# Tuning a nanobody against a UspA domain

Target, a UspA domain-containing protein from Pentapetalae: MGEKQVMIFALDDSDHSYYALEWILDHFFPSPSVSNFKLMIIHAKPTPTSVVAIAGPGTSDMFTLVESDIKRASQKTIDKSKELCKTKGVSNVACEIIEGDARNVICEAVEKYHASILAMGSHGYGAFKRAVLGSVSDYCSHHAHCSVMIVKKPKPKV

Starting nanobody: QVQLVESGGGLVQPGGSLRLSCVDSRSTYSYILSNWYRQAPGKERELVAALILSGTTYYADSVKGRFTISRDNAKNTVYLQMRDLKPEDTAVYYCNLLGYNSFGDPPWGQGTQVTVSS

Backbone model:
Amino acid sequence: MGEKQVMIFALDDSDHSYYALEWILDHFFPSPSVSNFKLMIIHAKPTPTSVVAIAGPGTSDMFTLVESDIKRASQKTIDKSKELCKTKGVSNVACEIIEGDARNVICEAVEKYHASILAMGSHGYGAFKRAVLGSVSDYCSHHAHCSVMIVKKPKPKV
Amino acid sequence: QVQLVESGGGLVQPGGSLRLSCVDSRSTYSYILSNWYRQAPGKERELVAALILSGTTYYADSVKGRFTISRDNAKNTVYLQMRDLKPEDTAVYYCNLLGYNSFGDPPWGQGTQVTVSS
Repeated sequence: MGEKQVMIFALDDSDHSYYALEWILDHFFPSPSVSNFKLMIIHAKPTPTSVVAIAGPGTSDMFTLVESDIKRASQKTIDKSKELCKTKGVSNVACEIIEGDARNVICEAVEKYHASILAMGSHGYGAFKRAVLGSVSDYCSHHAHCSVMIVKKPKPKV
Repeated sequence: QVQLVESGGGLVQPGGSLRLSCVDSRSTYSYILSNWYRQAPGKERELVAALILSGTTYYADSVKGRFTISRDNAKNTVYLQMRDLKPEDTAVYYCNLLGYNSFGDPPWGQGTQVTVSS
């Protein structure tokens, strides 16, 4: 209710997600100092332990490699989003990497930060190729306790 | 729901080759971890090969140098190329493919039978 409302942008490392972030920056943050929102970029990364546990027996020997890969990929994803924000002249952006299931992480962040809007792309990693929405965006559109904006990447016209 | 489909198994003579395939119809995405397991009758399921997002591979000692794991992202498919097959390689082979959104999915499909008989 205060001076600025919180917009959470749920980021993953997909073309749809980066398109959506750019769209949000262009339409809601048109100049360096003008916006009704504080932008928070949230990236969920899987817990290395749960990845190894779901994979099955014997994968614990690879835990350090899996942990390193997840950490590096998640940081690269956030760094790329920071560069995009910088290119658009948006400097007052909070970024956070949160460990856990993306569906739970994002919905819980909405409650934690009292977000007025949750924005995200229609698809991300793990989305079915032909689906209308990815599993994360579909879940959040039904479960987040705020306004949800799903930014769709235009499909090529034939 | 998870639909992992293993294929490419069969009956082969010792010294022969097979290429197993694992297709995930759920999504097109980069897998954090792609694994092949096998289970012979009366034995525990064992990890045979793994492919990590970085491209690093892992192989069980019993198959090192004979098996190769690989991935074709365009086809959303993970392969296990098996060469110089031995009778002790006889098992049901299972894959699992883990991405960011694989939570809650069943870990195993029905597998594909590989039988190596002299």

The site included a largely nonpolar target stretch from P46 to M62, followed by helical L65, D69 and A73. The binder approached it with all three CDR loops and some framework residues.

Numbering is sequential along each chain, and mutations always belong to the binder. All structures and binding effects here were predicted, not measured.

## Step 1

The mutations were L to G at position 33, A to V at position 50 and L to V at position 53. Binder L33 and A50 had touched target M62, and L53 had touched D69 and A73. Our model estimated that binding diminished. No reliable pose emerged, but glycine may have removed useful nonpolar contact.

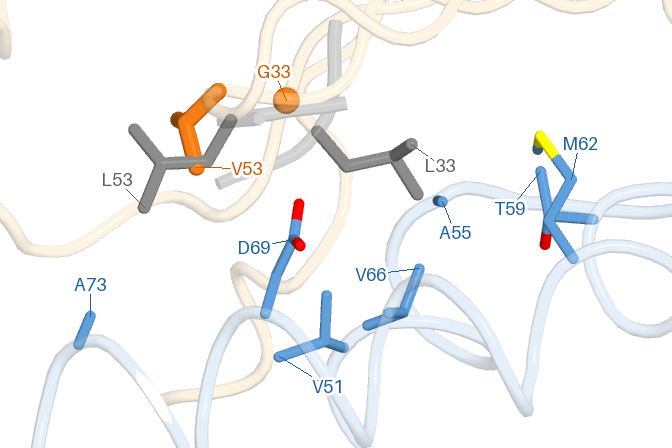
L33G and L53V overlaid on the earlier pose near target M62 and D69, with old side chains gray, new ones orange and target residues blue. Throughout, dashed lines are the polar contacts of just the one model drawn; the text follows the consensus of the predictions, so the two can differ.

## Step 2

CDR1 received R to K at position 26, Y to F at position 29 and I to L at position 32. Binder R26 had touched target F128, and I32 had touched P46 and I70. The variant was predicted to be a poorer binder than the start. Its uncertain placement left the loss unexplained.

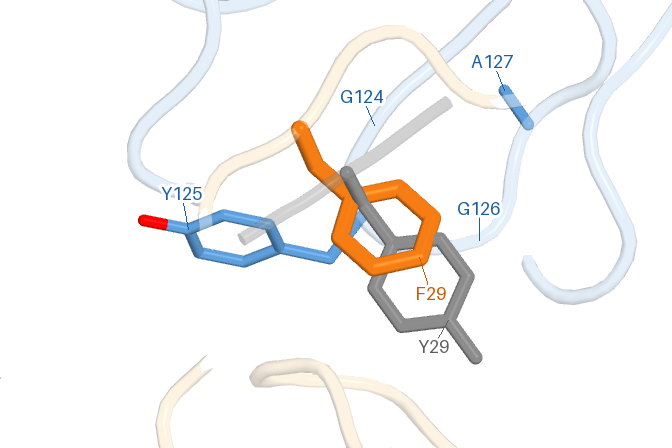
Y29F near target Y125 and G126.

## Step 3

Next came S to N at position 27, L to D at position 33 and F to I at position 103. Binder L33 had rested against target V51 and M62, and F103 against P46, I54 and D101. The prediction flagged a possible large affinity loss. No pose was dependable, though aspartate plausibly suited those nonpolar neighbors badly.

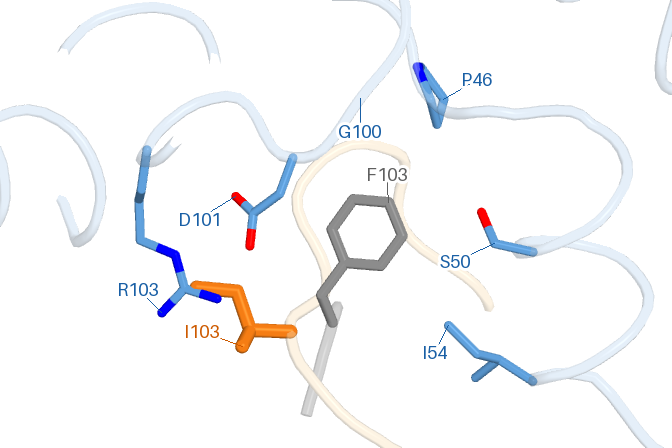
F103I overlaid on the earlier pose near target P46 and I54.

## Step 4

This step combined S to A at position 54, L to K at position 98 and F to Y at position 103. Binder S54 had hydrogen-bonded to target D69, while L98 and F103 had touched I54. Our model estimated that binding rose greatly, making this the best design so far.

In a shifted pose, binder A54 packed against target D69 and A73, and the G55 and T56 backbones gained hydrogen bonds to D69. Binder K98 still touched I54, while Y103 lacked a steady partner. Backbone amides suit a carboxylate, so CDR2 may explain the gain, although no mutation was isolated.

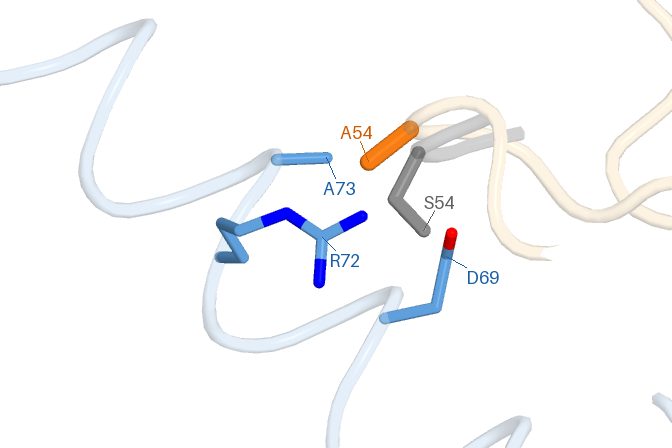
S54A near target D69 and A73, with the old binder superposed on the new pose.

## Step 5

T to Y at position 28 accompanied I to T at position 52. Binder T28 had contacted target A127 and K129, and I52 had touched L65, V66 and D69. The variant was predicted to be a weaker binder than the step 4 design. Binder Y28 stayed against A127 and K129, while T52 hydrogen-bonded to D69 but left L65 and V66, perhaps a poor trade.

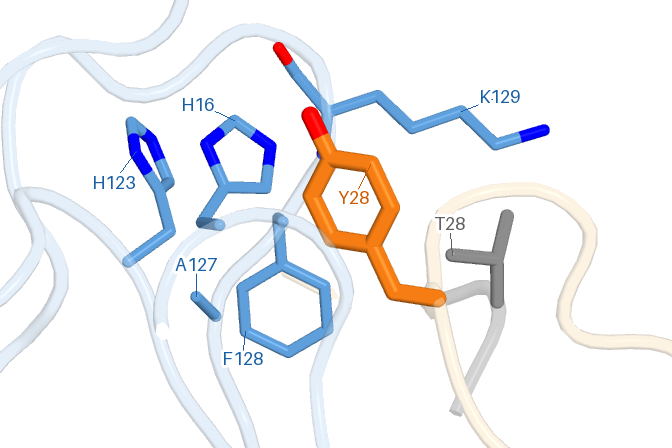
T28Y near target A127 and K129, with the old binder superposed.

## Step 6

The mutations were T to V at position 28, L to F at position 53 and G to A at position 55. Binder T28 had hydrogen-bonded to target A127, and the other two to D69. The prediction flagged a possible affinity loss. The binder adopted a different pose, with F53 reaching target P46 and I70. Hydrogen bonds lost at positions 28 and 53 may have mattered.

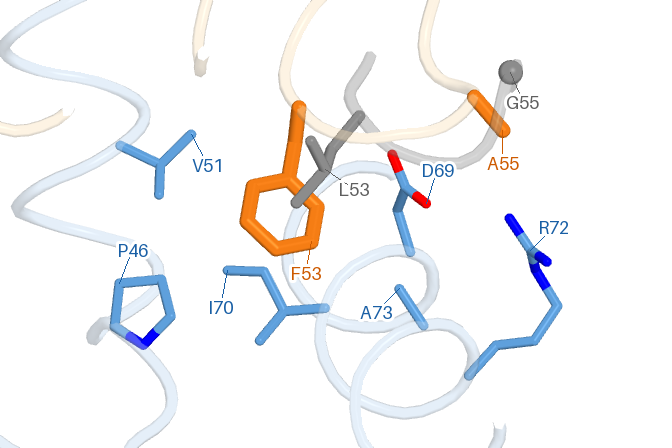
L53F and G55A near target P46, D69 and I70.

## Step 7

Next came Y to A at position 29, K to L at position 98 and G to Y at position 104. Binder Y29 had touched target G126 and F128, K98 had touched I54, and G104 had grazed F128. Our model estimated that binding improved, and all three were kept.

The pose shifted, and binder L98 met target V51 and I54, while A29 and Y104 made only glancing contact. Leucine plausibly suited this nonpolar patch better than lysine, though its contribution was not isolated.

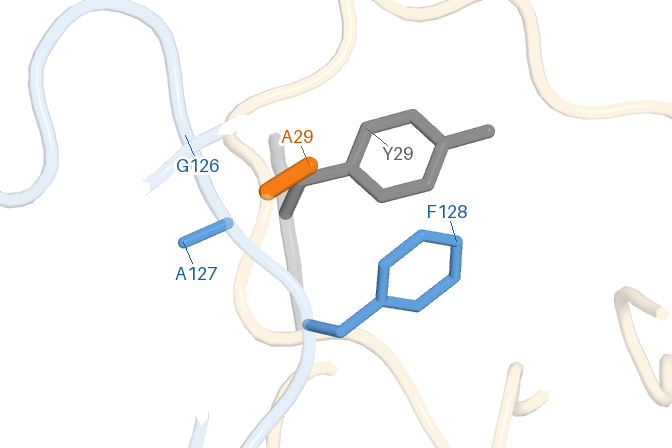
Y29A near target G126 and F128.

## Step 8

This step combined A to H at position 54, Y to F at position 100 and Y to M at position 103. Their respective target partners had included D69, P46 and R103. As modelled, the variant was likely a poorer binder than the step 7 design. Binder H54 kept D69 and F100 spread its contacts, but M103 abandoned D101 and R103. That departure, or lost CDR1 backbone hydrogen bonds, may have outweighed the new packing.

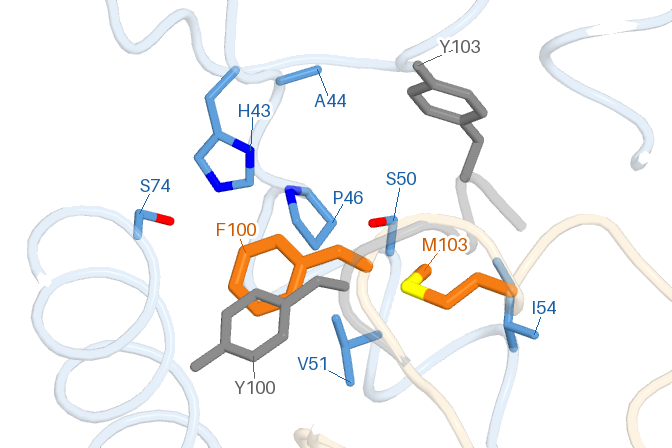
Y100F and Y103M near target H43, P46 and I54, with the old binder superposed.

## Step 9

CDR2 received L to G at position 53 and T to I at position 56. Binder L53 had contacted target P46, D69 and A73, and T56 had hydrogen-bonded to D69 and R72. The prediction flagged a possible steep affinity loss. Binder G53 only brushed D69, and I56 retained just L65. Losing both leucine's bulk and threonine's hydroxyl probably loosened the modelled hold on this helix.

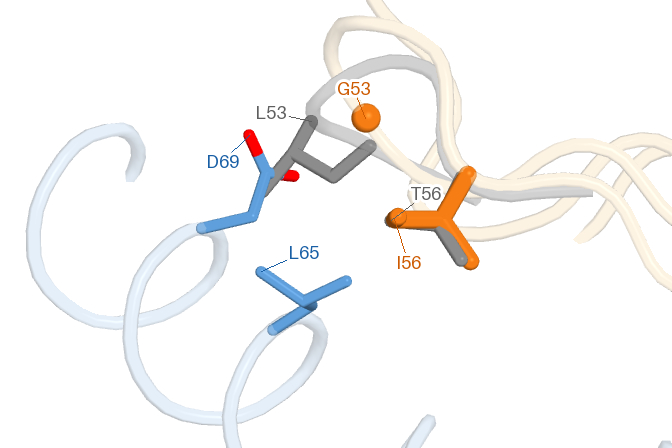
L53G and T56I near target L65 and D69, with the old binder superposed.

## Step 10

The mutations were I to K at position 52, Y to M at position 58 and Y to V at position 104. Binder I52 and Y58 had together covered target M62, L65, V66 and D69. Our model estimated that binding fell sharply. Placement was uncertain, but burying lysine there may have been costly.

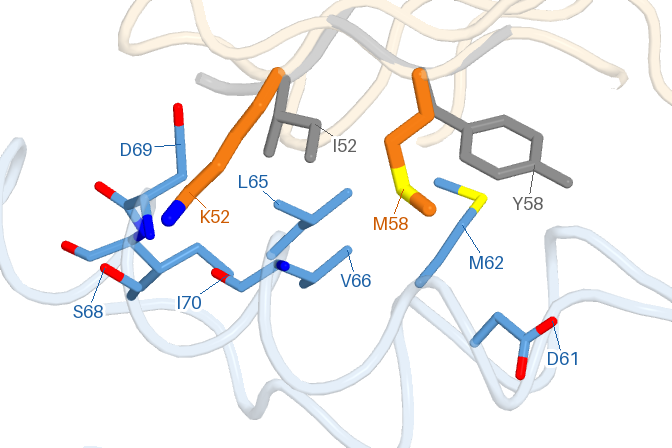
I52K and Y58M overlaid on the earlier pose near target M62, L65 and V66.

## Step 11

Next came I to L at position 52, Y to F at position 58 and Y to P at position 103. The first two had shared target L65, and Y103 had engaged D101 and R103. The variant was predicted to be a poorer binder than the step 7 design. Binder L52 and F58 preserved their contacts, whereas P103 merely grazed I54, making proline the leading suspect.

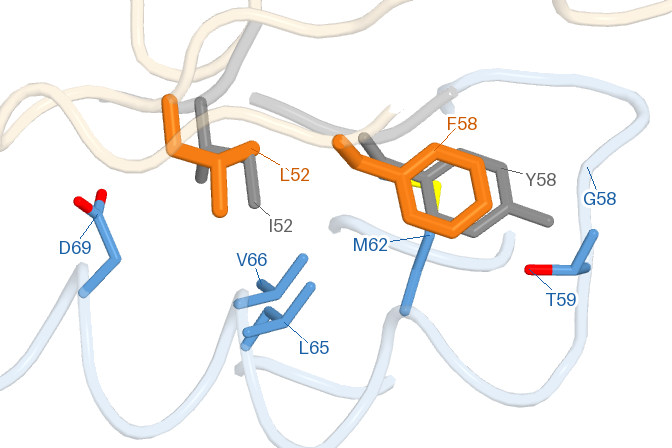
I52L and Y58F near target M62, L65 and V66.

## Step 12

This step combined T to W at position 57, L to F at position 98 and Y to F at position 104. Binder L98 had rested on target V51 and I54, while the others made little contact. The prediction flagged a possible large affinity loss. Without a trustworthy pose, crowding by the larger rings remained a guess.

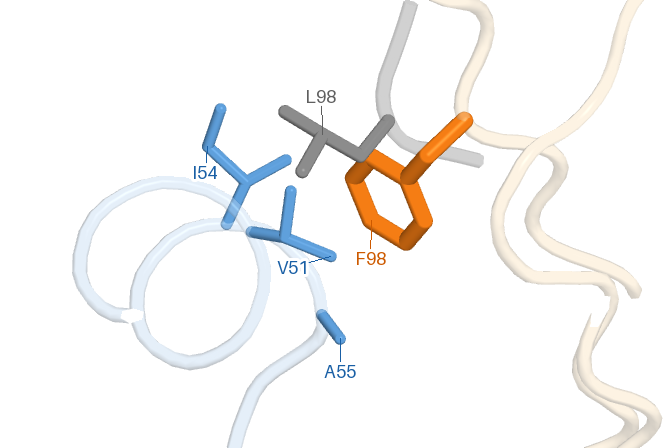
L98F near target V51 and I54.

## Step 13

Three mutations restored starting residues: A to Y at position 29, A to S at position 54 and Y to F at position 103. Binder A54 had touched target D69 and A73, and Y103 had engaged D101 and R103. Our model estimated that binding dropped greatly. Binder F103 returned to P46 and I54, and positions 54 to 56 lost their backbone hydrogen bonds to D69, supporting the interpretation of step 4.

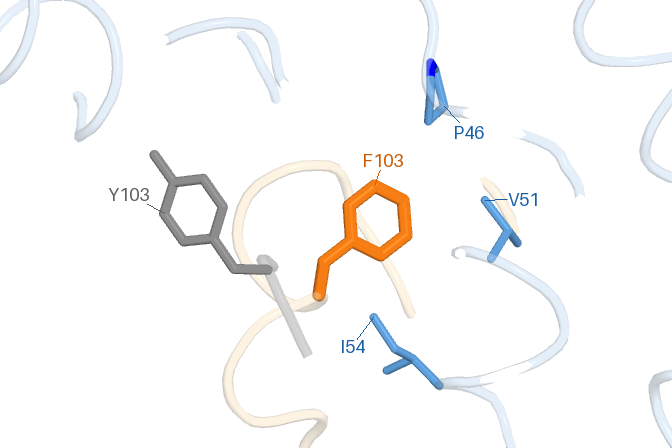
Y103F near target P46 and I54, with the old binder superposed.

## Step 14

The mutations were S to L at position 30, G to S at position 55 and Y to F at position 100. Binder G55 had hydrogen-bonded to target D69, and Y100 had touched P46 and Y125. This was predicted to be a much poorer binder than the step 7 design. No reliable structure was available to explain why.

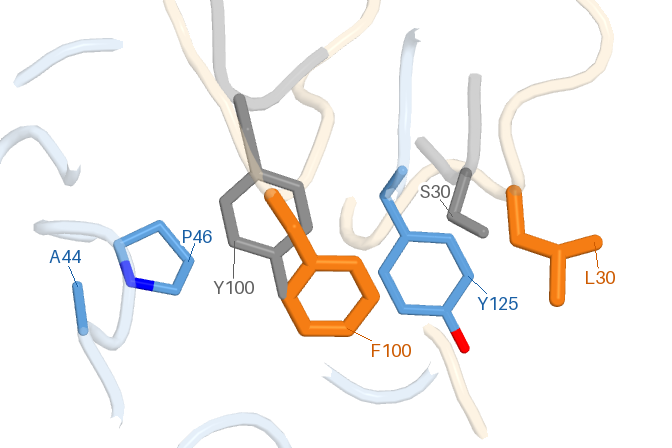
Y100F and S30L near target A44, P46 and Y125.

## Step 15

T to Y at position 28 accompanied Y to G at position 104. Binder T28 had contacted target A127 and K129, and Y104 had brushed I54. The prediction flagged a possible affinity gain, and this became the best design so far.

Neither new residue made firm contact. Elsewhere, binder A29 reached target S14, Y37 hydrogen-bonded to T59, and Y100 to the A44 backbone, suggesting an indirect benefit. Y28 had also appeared in step 5, a reminder that a combined result cannot judge one mutation.

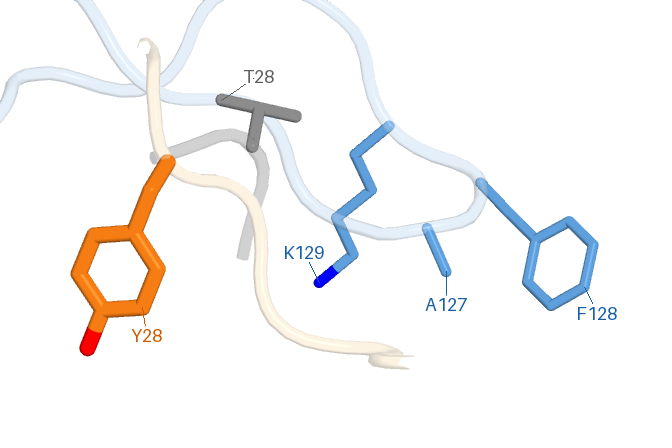
T28Y near target A127, F128 and K129.

## Step 16

This step combined T to P at position 57, Y to F at position 58 and D to S at position 105. Binder Y58 had covered target M62 and L65, while the others made little contact. Our model estimated much weaker binding than in step 15. Binder F58 kept its partners and S105 hydrogen-bonded to target I54, but A54 lost its packing on D69 and A73. Proline may have distorted CDR2.

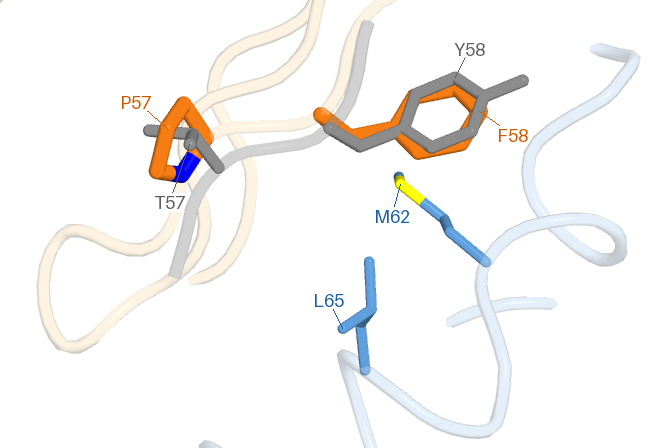
Y58F and T57P near target M62 and L65.

## What this target wants

The best design came from step 15 and was predicted to bind far better than the start, differing from it by Y28, A29, A54 and Y103.

Final nanobody: QVQLVESGGGLVQPGGSLRLSCVDSRSYASYILSNWYRQAPGKERELVAALILAGTTYYADSVKGRFTISRDNAKNTVYLQMRDLKPEDTAVYYCNLLGYNSYGDPPWGQGTQVTVSS

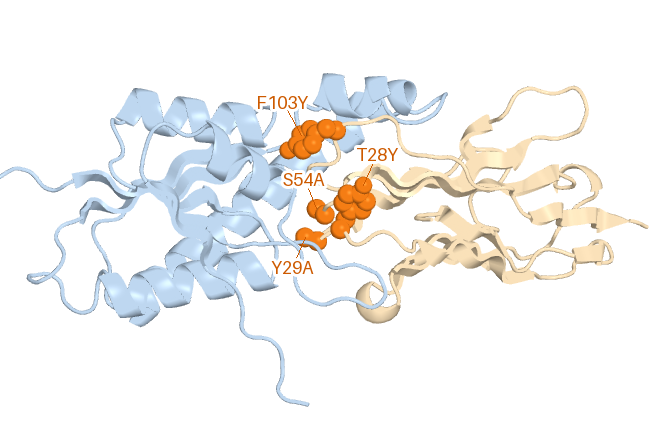
The final complex, with the target pale blue, the binder pale orange and side chains changed from the start as orange spheres.

The predictions favored a CDR2 whose backbone, from positions 53 to 56, surrounded target D69, with small residues at 54 and 55 and threonine at 56. They also favored hydrophobic cover: binder I52 and Y58 over target M62, L65 and V66, binder L53 on A73, and binder L33 and L98 around V51. Tyrosines combined packing with polar character, with binder Y37 at target G56, P57 and T59, Y100 at H43, A44 and P46, and Y103 at D101 and R103.

The predictions disfavored variants with polar or charged residues at binder positions 33 or 52, glycine at 33 or 53, proline at 57 or 103, or bulky rings at 57 and 98. Because mutations always came in groups, each preference remains an inference.